Target, a universal stress protein from an unclassified Enterococcus: MNMYEKILVAVDGSKNAELALRHAVALAVKNDAELYILSIIDENAISHSSFAFSKVLAEEKELVRKEMEDHVDYAIDQGLTAVKPIVEIGNPKEYISSSVPTEENVDLIVIGATGKGRLTENAIGTTTNYVVQNAPCNVLVIKE

Starting binder, a 112-residue nanobody: EVQLVESGGGLVQAGGSLRLSCVASGIDISKEVMAWYRQPPGNERDWVATITSRKTAYADSVKGRFTVSRDNAKNTLYLQMNSLEPEDTATYYCWDAFNNIWGQGTLVTVSS

The predicted pose of the binder on its target:
């Protein structure tokens, strides 16, 4: 029985995001589901100096493109045909919990417990916590 | 500005071959994730093939008959379609994943 038809996984280059990707691909293959791979460049985390902003954004876009290609290659190797990478610039909380799931009719969100930039005593990052509280569908949180 | 322009469609008899082209501007396709989709008359757009810098993948319905490739010098994506069947009749689109840009499409009609 196929429980999910459209799965979204959020990635940010962290170890937990990589584990989340691997779980999401396995679930998509098992359920014969479409997989959306979402990466968001958080422009609020980038310096507001106009001198440096455009350069930093360009470098971040290039890094994300390379990482996303690796993710698509991995999905293809696992036999997944319906893989749709999405790269956005904006607020990760909003894109993961609302914009993308609503527009694509996603029925499962897969996300790592923590992200790239922070270590906390709590095993759950602020973005993940927000997504769990606000998503319109089931959320699978991947812990190491 | 990123633009994709498809060409090479036309009328062909069953069993024939066509090669579609998708000329890109505003991007370097050698590093892009790109795909071909098709929309049969009166139906939704269906995935056909994907190409990355290292790999290709194909829908089961076209595997063994269609080949996606690119010529980086011409910044052009190709779809070689062999052993065409009437069911392959569709408007074919190329797609660039990172920019979410579609071409305008090229019509392929396969007569029985």
């Amino acid at each position: 029985m196929n429980m999910y038809e459209k799965i979204l996984v959020a990635v940010d280059g962290s170890k937990n995001a990589e584990l989340a990707l691997r779980h999401a691909v396995a679930l998509a293959v098992k359920n014969d589901a479409e997989l959306y791979i979402l990466s968001i460049i958080d422009e609020n985390a980038i310096s507001h100096s106009s001198f440096a902003f455009s350069k930093v954004l360009a470098e971040e876009k290039e890094l994300v493109r390379k990482e996303m290609e690796d993710h698509v290659d991995y999905a293809i190797d696992q036999g997944l045909t319906a893989v749709k990478p999405i790269v956005e610039i904006g607020n990760p909380k909003e894109y993961i919990s609302s914009s993308v799931p609503t527009e694509e009719n996603v029925d499962l969100i897969v996300i790592g417990a923590t992200g790239k930039g922070r270590l906390t005593e709590n095993a759950i990052g602020t973005t993940t916590n927000y997504v769990v509280q606000n998503a319109p569908c089931n959320v699978l949180v991947i812990k190491e | 500005e990123v633009q994709l322009v498809e060409s090479g469609g036309g009328l062909v008899q069953a069993g024939g071959s066509l090669r579609l082209s998708c000329v890109a501007s505003g991007i370097d396709i050698s590093k892009e994730v790109m795909a071909w989709y098709r929309q049969p008359p009166g139906n939704e757009r269906d995935w056909v093939a994907t190409i990355t810098s290292r790999k290709t993948a194909y829908a089961d319905s076209v595997k063994g008959r269609f080949t996606v490739s690119r010529d980086n010098a011409k910044n052009t994506l190709y779809l070689q379609m062999n052993s065409l069947e009437p069911e392959d009749t569709a408007t074919y689109y190329c797609w660039d994943a990172f920019n979410n840009i579609w071409g305008q499409g090229t019509l392929v009609t396969v007569s029985s």

The site centred on an acidic helix of the target, carrying Glu69, Asp70, Asp73 and Asp77 alongside Arg65 and Ile76. It extended over a loop at Thr81 to a strand bearing Lys84, Pro85 and Val87. Residues are numbered sequentially along each chain, not by an antibody scheme. All structures and binding effects described here were computed and would need experiments to confirm them.

## Candidate 1

Thr52Trp + Ser53Gln + Arg54Lys changed three consecutive residues of the binder's CDR2. Thr52 had hydrogen-bonded to target Asp73 and Ser53 to Glu69, while Arg54 formed salt bridges with Asp70 and Asp73. Assessed against the target, the variant showed a large loss in predicted affinity. No reliable pose emerged, and the starting design was kept. Larger side chains may have crowded the helix, but no single mutation could be blamed.

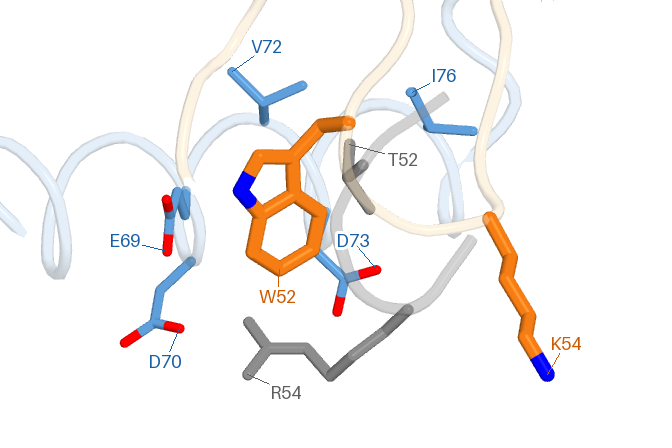
Thr52Trp and Arg54Lys, with old side chains in gray, new ones in orange, and target residues including Glu69, Asp70 and Asp73 in blue. In every panel, a dashed line is a polar contact in that particular model; the text goes by what most predictions agree on, which may be fewer bonds.

## Candidate 2

Phe98Tyr added a hydroxyl to a CDR3 ring that rested against target Arg65. Engagement was predicted to be impaired, and the mutation was dropped. Tyrosine still met Arg65 and also reached target Val64 and Val87. These contacts did not explain the loss, although a polar hydroxyl may be poorly accommodated beside valines.

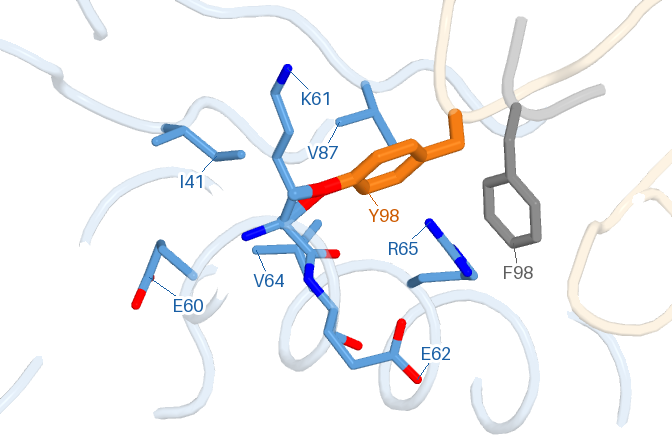
Phe98Tyr with target Val64, Arg65 and Val87.

## Candidate 3

Arg54Lys, alone this time, replaced the CDR2 arginine that bridged target Asp70 and Asp73. The binder's modelled hold tightened, making this the best design so far. Lysine kept the Asp70 salt bridge and lay against Asp73, while binder Phe98 gained contact with target Pro85. The slimmer cation may have let the binder settle better while still complementing the acidic helix.

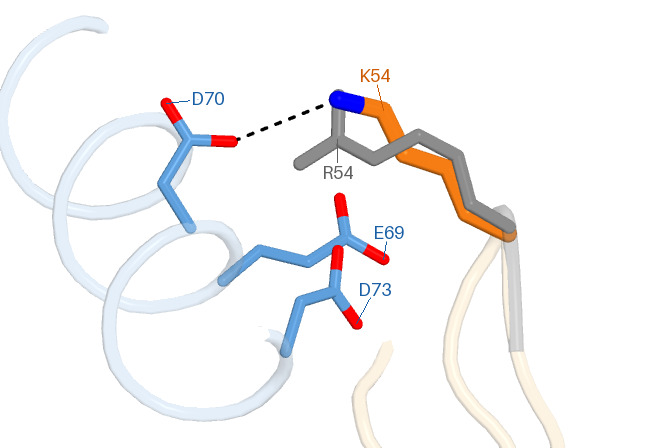
Arg54Lys with target Glu69, Asp70 and Asp73.

## Candidate 4

Lys55Asn + Thr56Gln + Asn100Lys spanned CDR2 and CDR3. Lys55 had contacted target Asp73 and formed a salt bridge with Asp77, whereas Thr56 and Asn100 only grazed target Ile76 and Glu104, respectively. The variant lost computed affinity relative to candidate 3 and was set aside.

In a shifted pose, Asn55 hydrogen-bonded to both aspartates, Gln56 stayed peripheral and Lys100 paired with target Glu88. Binder Lys54 lost its bridge to target Asp70, and binder Trp95 left target Lys84. The new interactions apparently did not repay those given up.

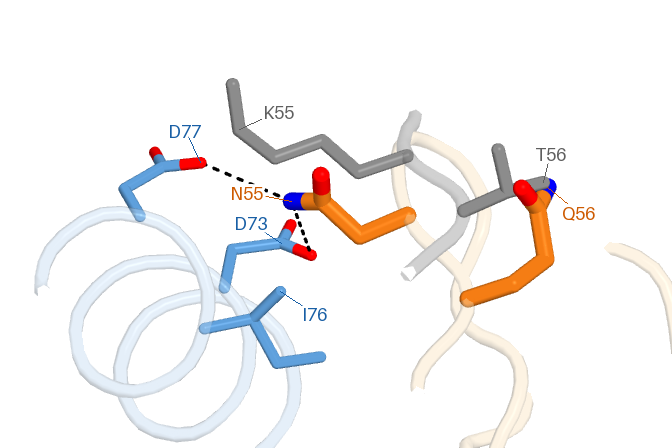
Lys55Asn and Thr56Gln with target Asp73, Ile76 and Asp77.

## Candidate 5

Phe98Leu removed the CDR3 ring that contacted target Arg65, Met68 and Pro85. Predicted engagement was severely impaired, so candidate 3 stood. Leucine touched target Arg65 and Val87, and the salt bridge from binder Glu32 to Arg65 disappeared. In this background, the smaller side chain may have unsettled the packing around Arg65.

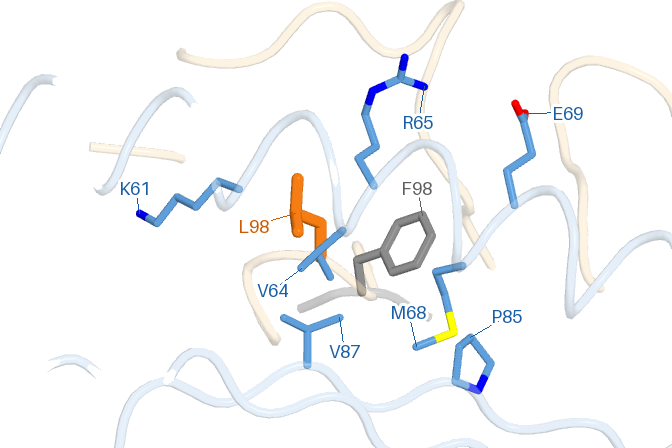
Phe98Leu with target Arg65, Met68, Pro85 and Val87.

## Candidate 6

Trp95Ile replaced a CDR3 tryptophan lying against target Lys84. The modelled hold loosened sharply, and tryptophan was retained. Isoleucine made no persistent contact with the target. A broad indole can cover the aliphatic stem of a lysine, which the shorter, branched residue probably could not reach.

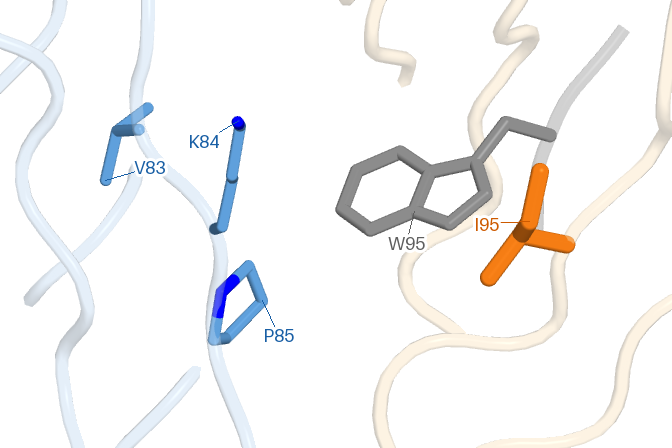
Trp95Ile with target Val83, Lys84 and Pro85.

## Candidate 7

Thr52Tyr altered the CDR2 threonine that sat against target Glu69 and hydrogen-bonded to Asp73. The computed result was a large loss in affinity, and the mutation was discarded. The binder could not be placed with confidence. As with the tryptophan in candidate 1, an aromatic ring may have been too large for a position so close to the helix.

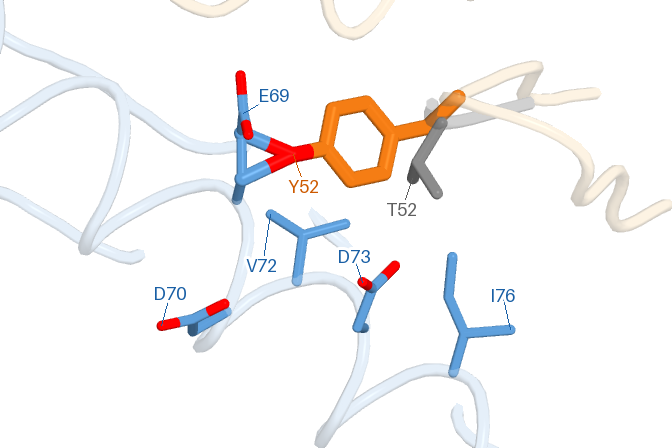
Thr52Tyr with target Glu69, Val72 and Asp73.

## Candidate 8

Val33Leu + Lys55Arg + Phe98Met changed one residue in each CDR. Val33 had touched target Glu69, Lys55 had paired with target Asp77, and Phe98 had met target Arg65, Met68 and Pro85. With these mutations, engagement was expected to be greatly impaired, and none was kept.

The pose moved, bringing Leu33 onto target Pro85 and Met98 onto target Arg65 and Val87. Arg55 preserved the Asp77 salt bridge, but binder Glu32 and Trp95 lost their target partners, Arg65 and Lys84. That displacement plausibly caused the loss, though it could not be traced to one mutation.

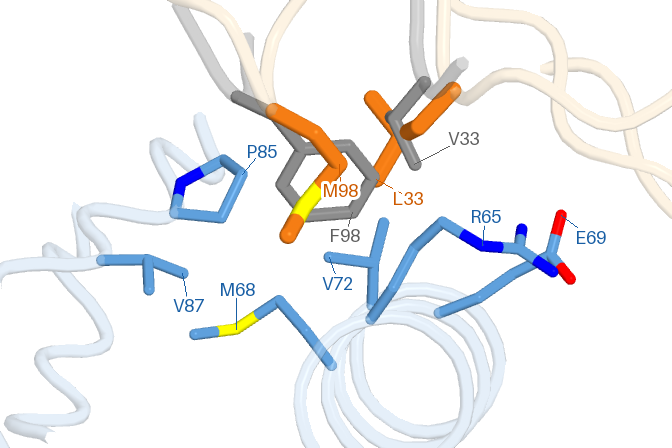
Phe98Met and Val33Leu with target Arg65, Glu69, Pro85 and Val87.

## Candidate 9

Val33Ile + Phe98Leu + Asn100Asp combined changes in CDR1 and CDR3. Val33 had rested on target Glu69 and Phe98 on target Arg65, Met68 and Pro85, while Asn100 only brushed target Glu104. The predicted hold tightened relative to candidate 3, and all three mutations joined Arg54Lys in the best design so far.

Ile33 stayed on Glu69, Leu98 contacted Arg65 and Pro85, and Asp100 had no steady partner. Unlike in candidate 5, leucine reached Pro85 and the binder's Glu32 salt bridge survived. Its effect therefore seemed to depend on one or both accompanying mutations. Isoleucine, which keeps valine's branching and adds a carbon, may have improved the fit, but it was not tested alone.

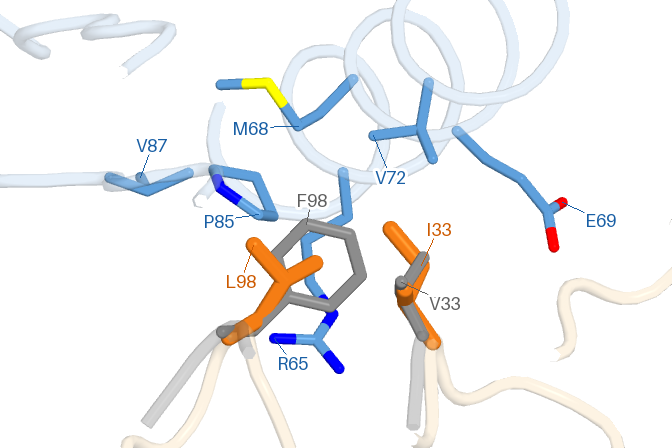
Phe98Leu and Val33Ile with target Arg65, Glu69 and Pro85.

## Candidate 10

Ala57Phe enlarged a CDR2 residue that touched target Ile76. Compared with candidate 9, the variant showed a large loss in predicted affinity and was rejected. Phenylalanine contacted target Asp73 and Ile76, and binder Thr50 also reached Ile76. However, binder Lys55 lost its packing against Asp73, Ile76 and Asp77, suggesting that the ring had pushed aside a more useful neighbour.

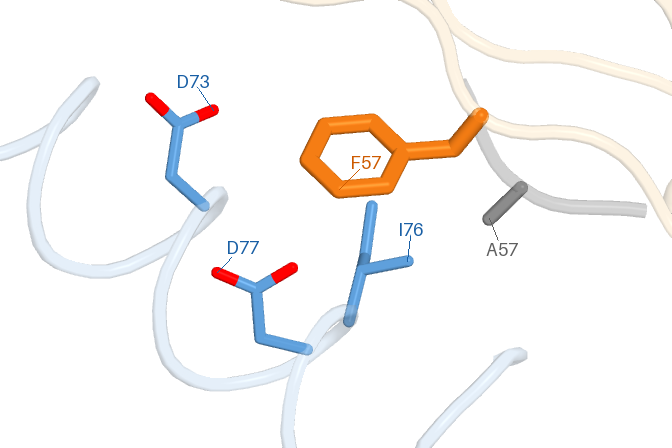
Ala57Phe with target Asp73, Ile76 and Asp77.

## Candidate 11

Lys54Tyr replaced a CDR2 lysine that by now made only marginal contact with target Asp70 and Asp73. Computed engagement was strongly impaired, so lysine stayed. Tyrosine merely skimmed Asp73, and direct contacts did little to explain so large an effect. A positive charge may help near these carboxylates even without a stable salt bridge.

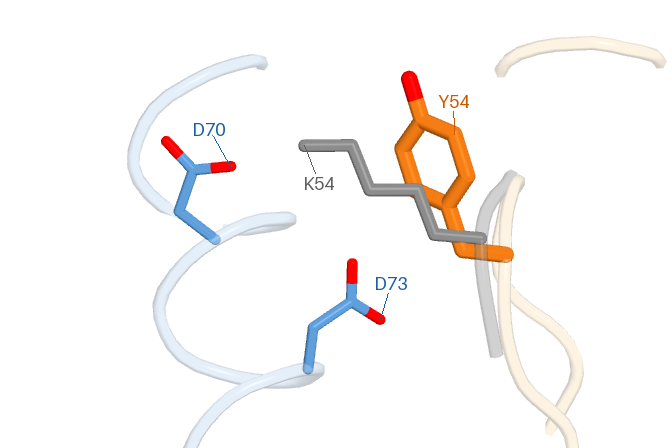
Lys54Tyr with target Asp70 and Asp73.

## Candidate 12

Thr52Ile kept the branching of the CDR2 threonine beside target Glu69 but removed its hydroxyl; the threonine had hydrogen-bonded to target Asp73. The modelled hold loosened greatly, and the mutation was not adopted. No dependable pose was found. Together with the aromatic replacements, this suggested that the position needs small size, a well-placed hydroxyl, or both.

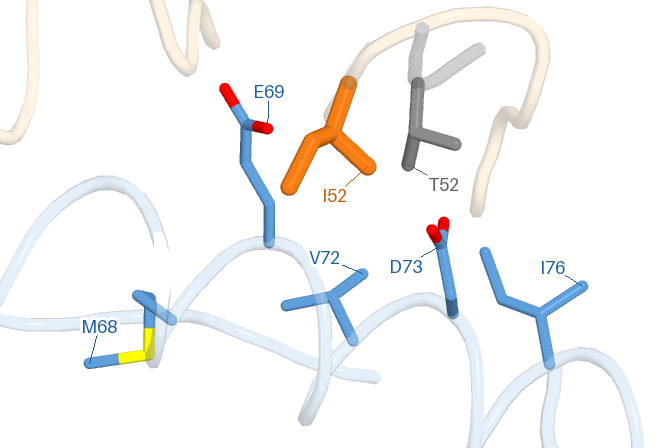
Thr52Ile with target Glu69, Val72 and Asp73.

## Candidate 13

Lys55Tyr changed the CDR2 lysine that ran along target Asp73 and Ile76 to form a salt bridge with Asp77. Evaluation against the target gave a large drop in predicted affinity, leaving candidate 9 in place. Tyrosine still lay against Asp73 and Ile76 and hydrogen-bonded to Asp77. A neutral hydrogen bond was probably a poor substitute for a charge pair on this acidic surface.

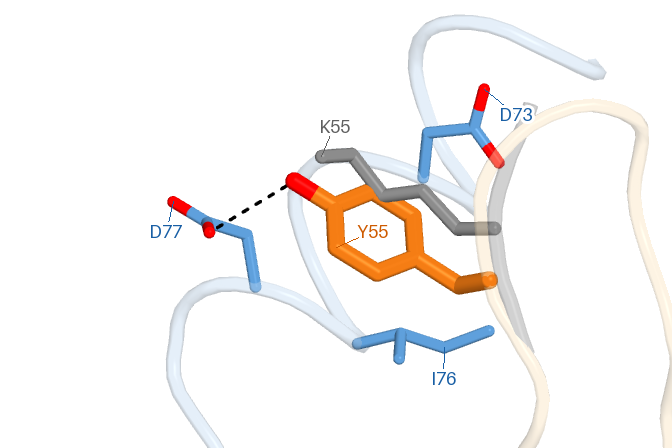
Lys55Tyr with target Asp73, Ile76 and Asp77.

## Candidate 14

Lys55Ile put a hydrocarbon side chain in place of the same lysine, the partner of target Asp77. Engagement was predicted to be heavily impaired, and lysine was again retained. Isoleucine preserved contact with target Asp73 and Ile76 but made none with Asp77. Packing alone thus appeared insufficient without the terminal charge.

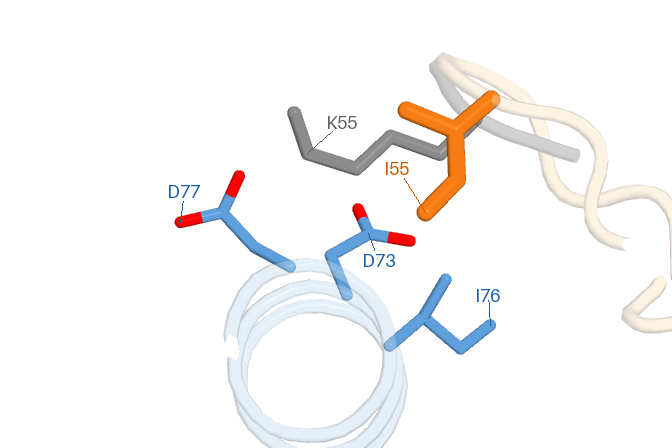
Lys55Ile with target Asp73, Ile76 and Asp77.

## Candidate 15

Glu32Asn + Lys54Arg + Leu98Phe neutralised a CDR1 residue and restored two starting residues. Glu32 had formed a salt bridge with target Arg65, Lys54 had lightly touched target Asp70 and Asp73, and Leu98 had rested on target Arg65 and Pro85. The computed hold became much looser, and the set was discarded.

Asn32 scarcely reached Arg65, Arg54 bridged to Asp73, and Phe98 contacted target Lys61 and Arg65 but not Pro85. Losing the charge pair with Arg65 probably contributed, although the two reversions may also have mattered.

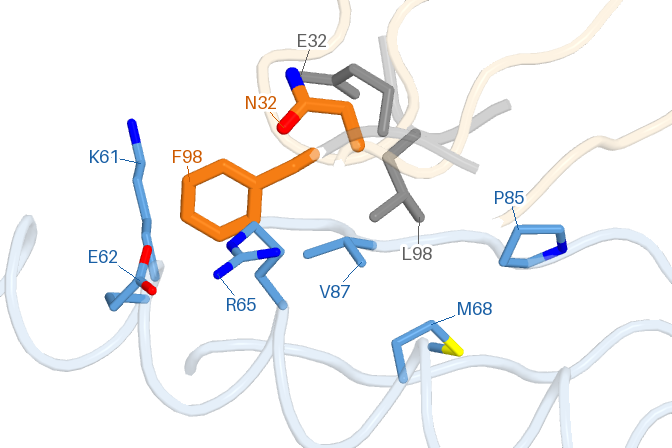
Leu98Phe and Glu32Asn with target Lys61, Arg65 and Pro85.

## Candidate 16

Ile33Ser + Ser53Gly + Asn99Gly shortened a side chain in each CDR. Ile33 had leaned on target Glu69, Ser53 had hydrogen-bonded to it, and Asn99 had only grazed target Arg65. The variant showed a large loss in computed affinity and was not carried forward. Its pose could not be established. Reduced contact around Glu69 and the added flexibility of two glycines were both plausible causes.

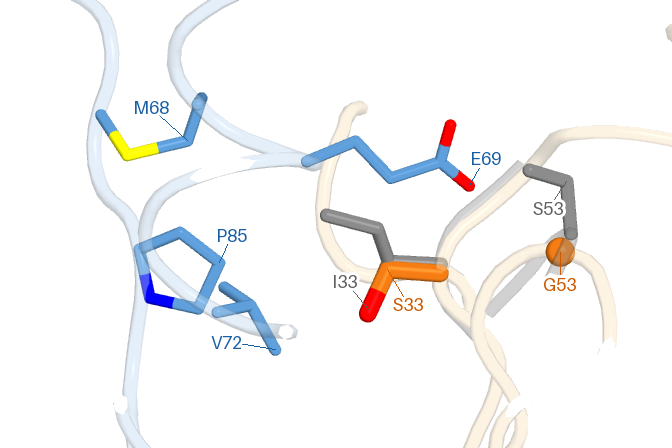
Ile33Ser and Ser53Gly, with the variant laid onto the earlier design's pose, beside target Met68, Glu69, Val72 and Pro85.

## Candidate 17

Leu98Ser placed a small polar residue where the CDR3 leucine had contacted target Arg65 and Pro85. Expected engagement was severely impaired, and leucine was kept. No convincing bound arrangement emerged. Serine probably lacked the nonpolar surface needed to cover the proline ring and the arginine's stem.

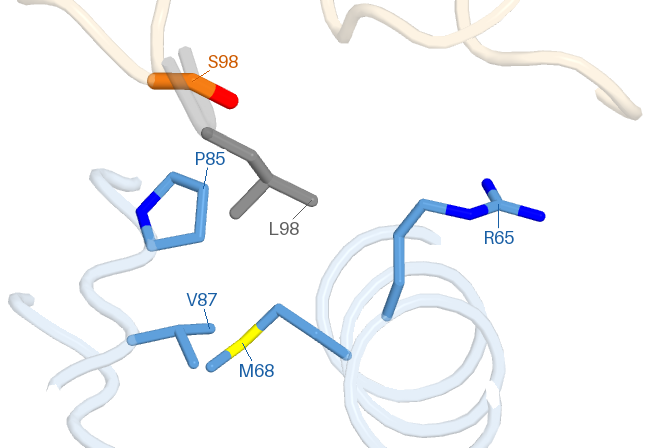
Leu98Ser with target Arg65, Met68, Pro85 and Val87.

## The resulting design

The best design overall was candidate 9, which carried Val33Ile + Arg54Lys + Phe98Leu + Asn100Asp. It was predicted to bind far better than the starting nanobody, and its interface was modelled with moderate confidence.

Final sequence: EVQLVESGGGLVQAGGSLRLSCVASGIDISKEIMAWYRQPPGNERDWVATITSKKTAYADSVKGRFTVSRDNAKNTLYLQMNSLEPEDTATYYCWDALNDIWGQGTLVTVSS

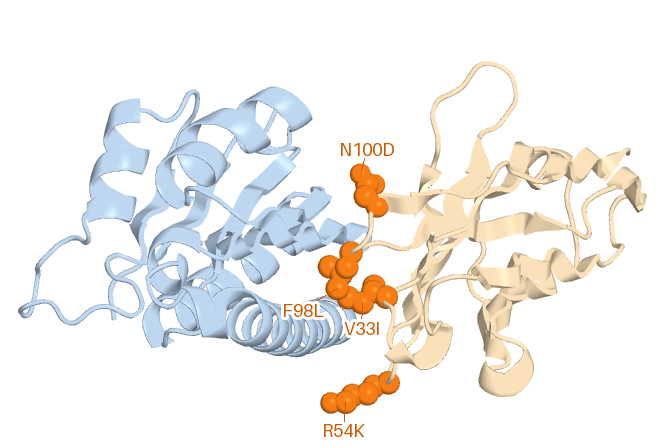
The whole final complex, with the target in pale blue, the binder in pale orange and side chains that differ from the start as orange spheres.

## What the target wants from a binder

Along the acidic helix, the predictions favoured a CDR2 with small polar residues followed by positive charges. Binder Thr52 and Ser53 hydrogen-bonded to target Asp73 and Glu69, and binder Lys55 paired with target Asp77. Lysine was preferred to arginine or tyrosine at binder position 54, despite little direct contact in the final model. A small residue at position 57 appeared to leave room for Lys55.

Elsewhere, the predictions favoured an acidic binder residue, Glu32, opposite target Arg65, together with nonpolar packing. Binder Ile33 lay on target Glu69, framework Trp47 on Thr81, Trp95 on Lys84 and Ala97 on Pro85, although Trp47 and Ala97 were never varied. Binder position 98 was best served by a hydrophobic side chain reaching both target Arg65 and Pro85, which leucine did only in the company of Val33Ile + Asn100Asp.

The predictions argued against bulk at binder positions 52 and 57, neutral residues at 54 and 55, a smaller side chain at 95 and a polar one at 98. They also disfavoured combinations that gained new contacts by shifting the binder away from its existing salt bridges.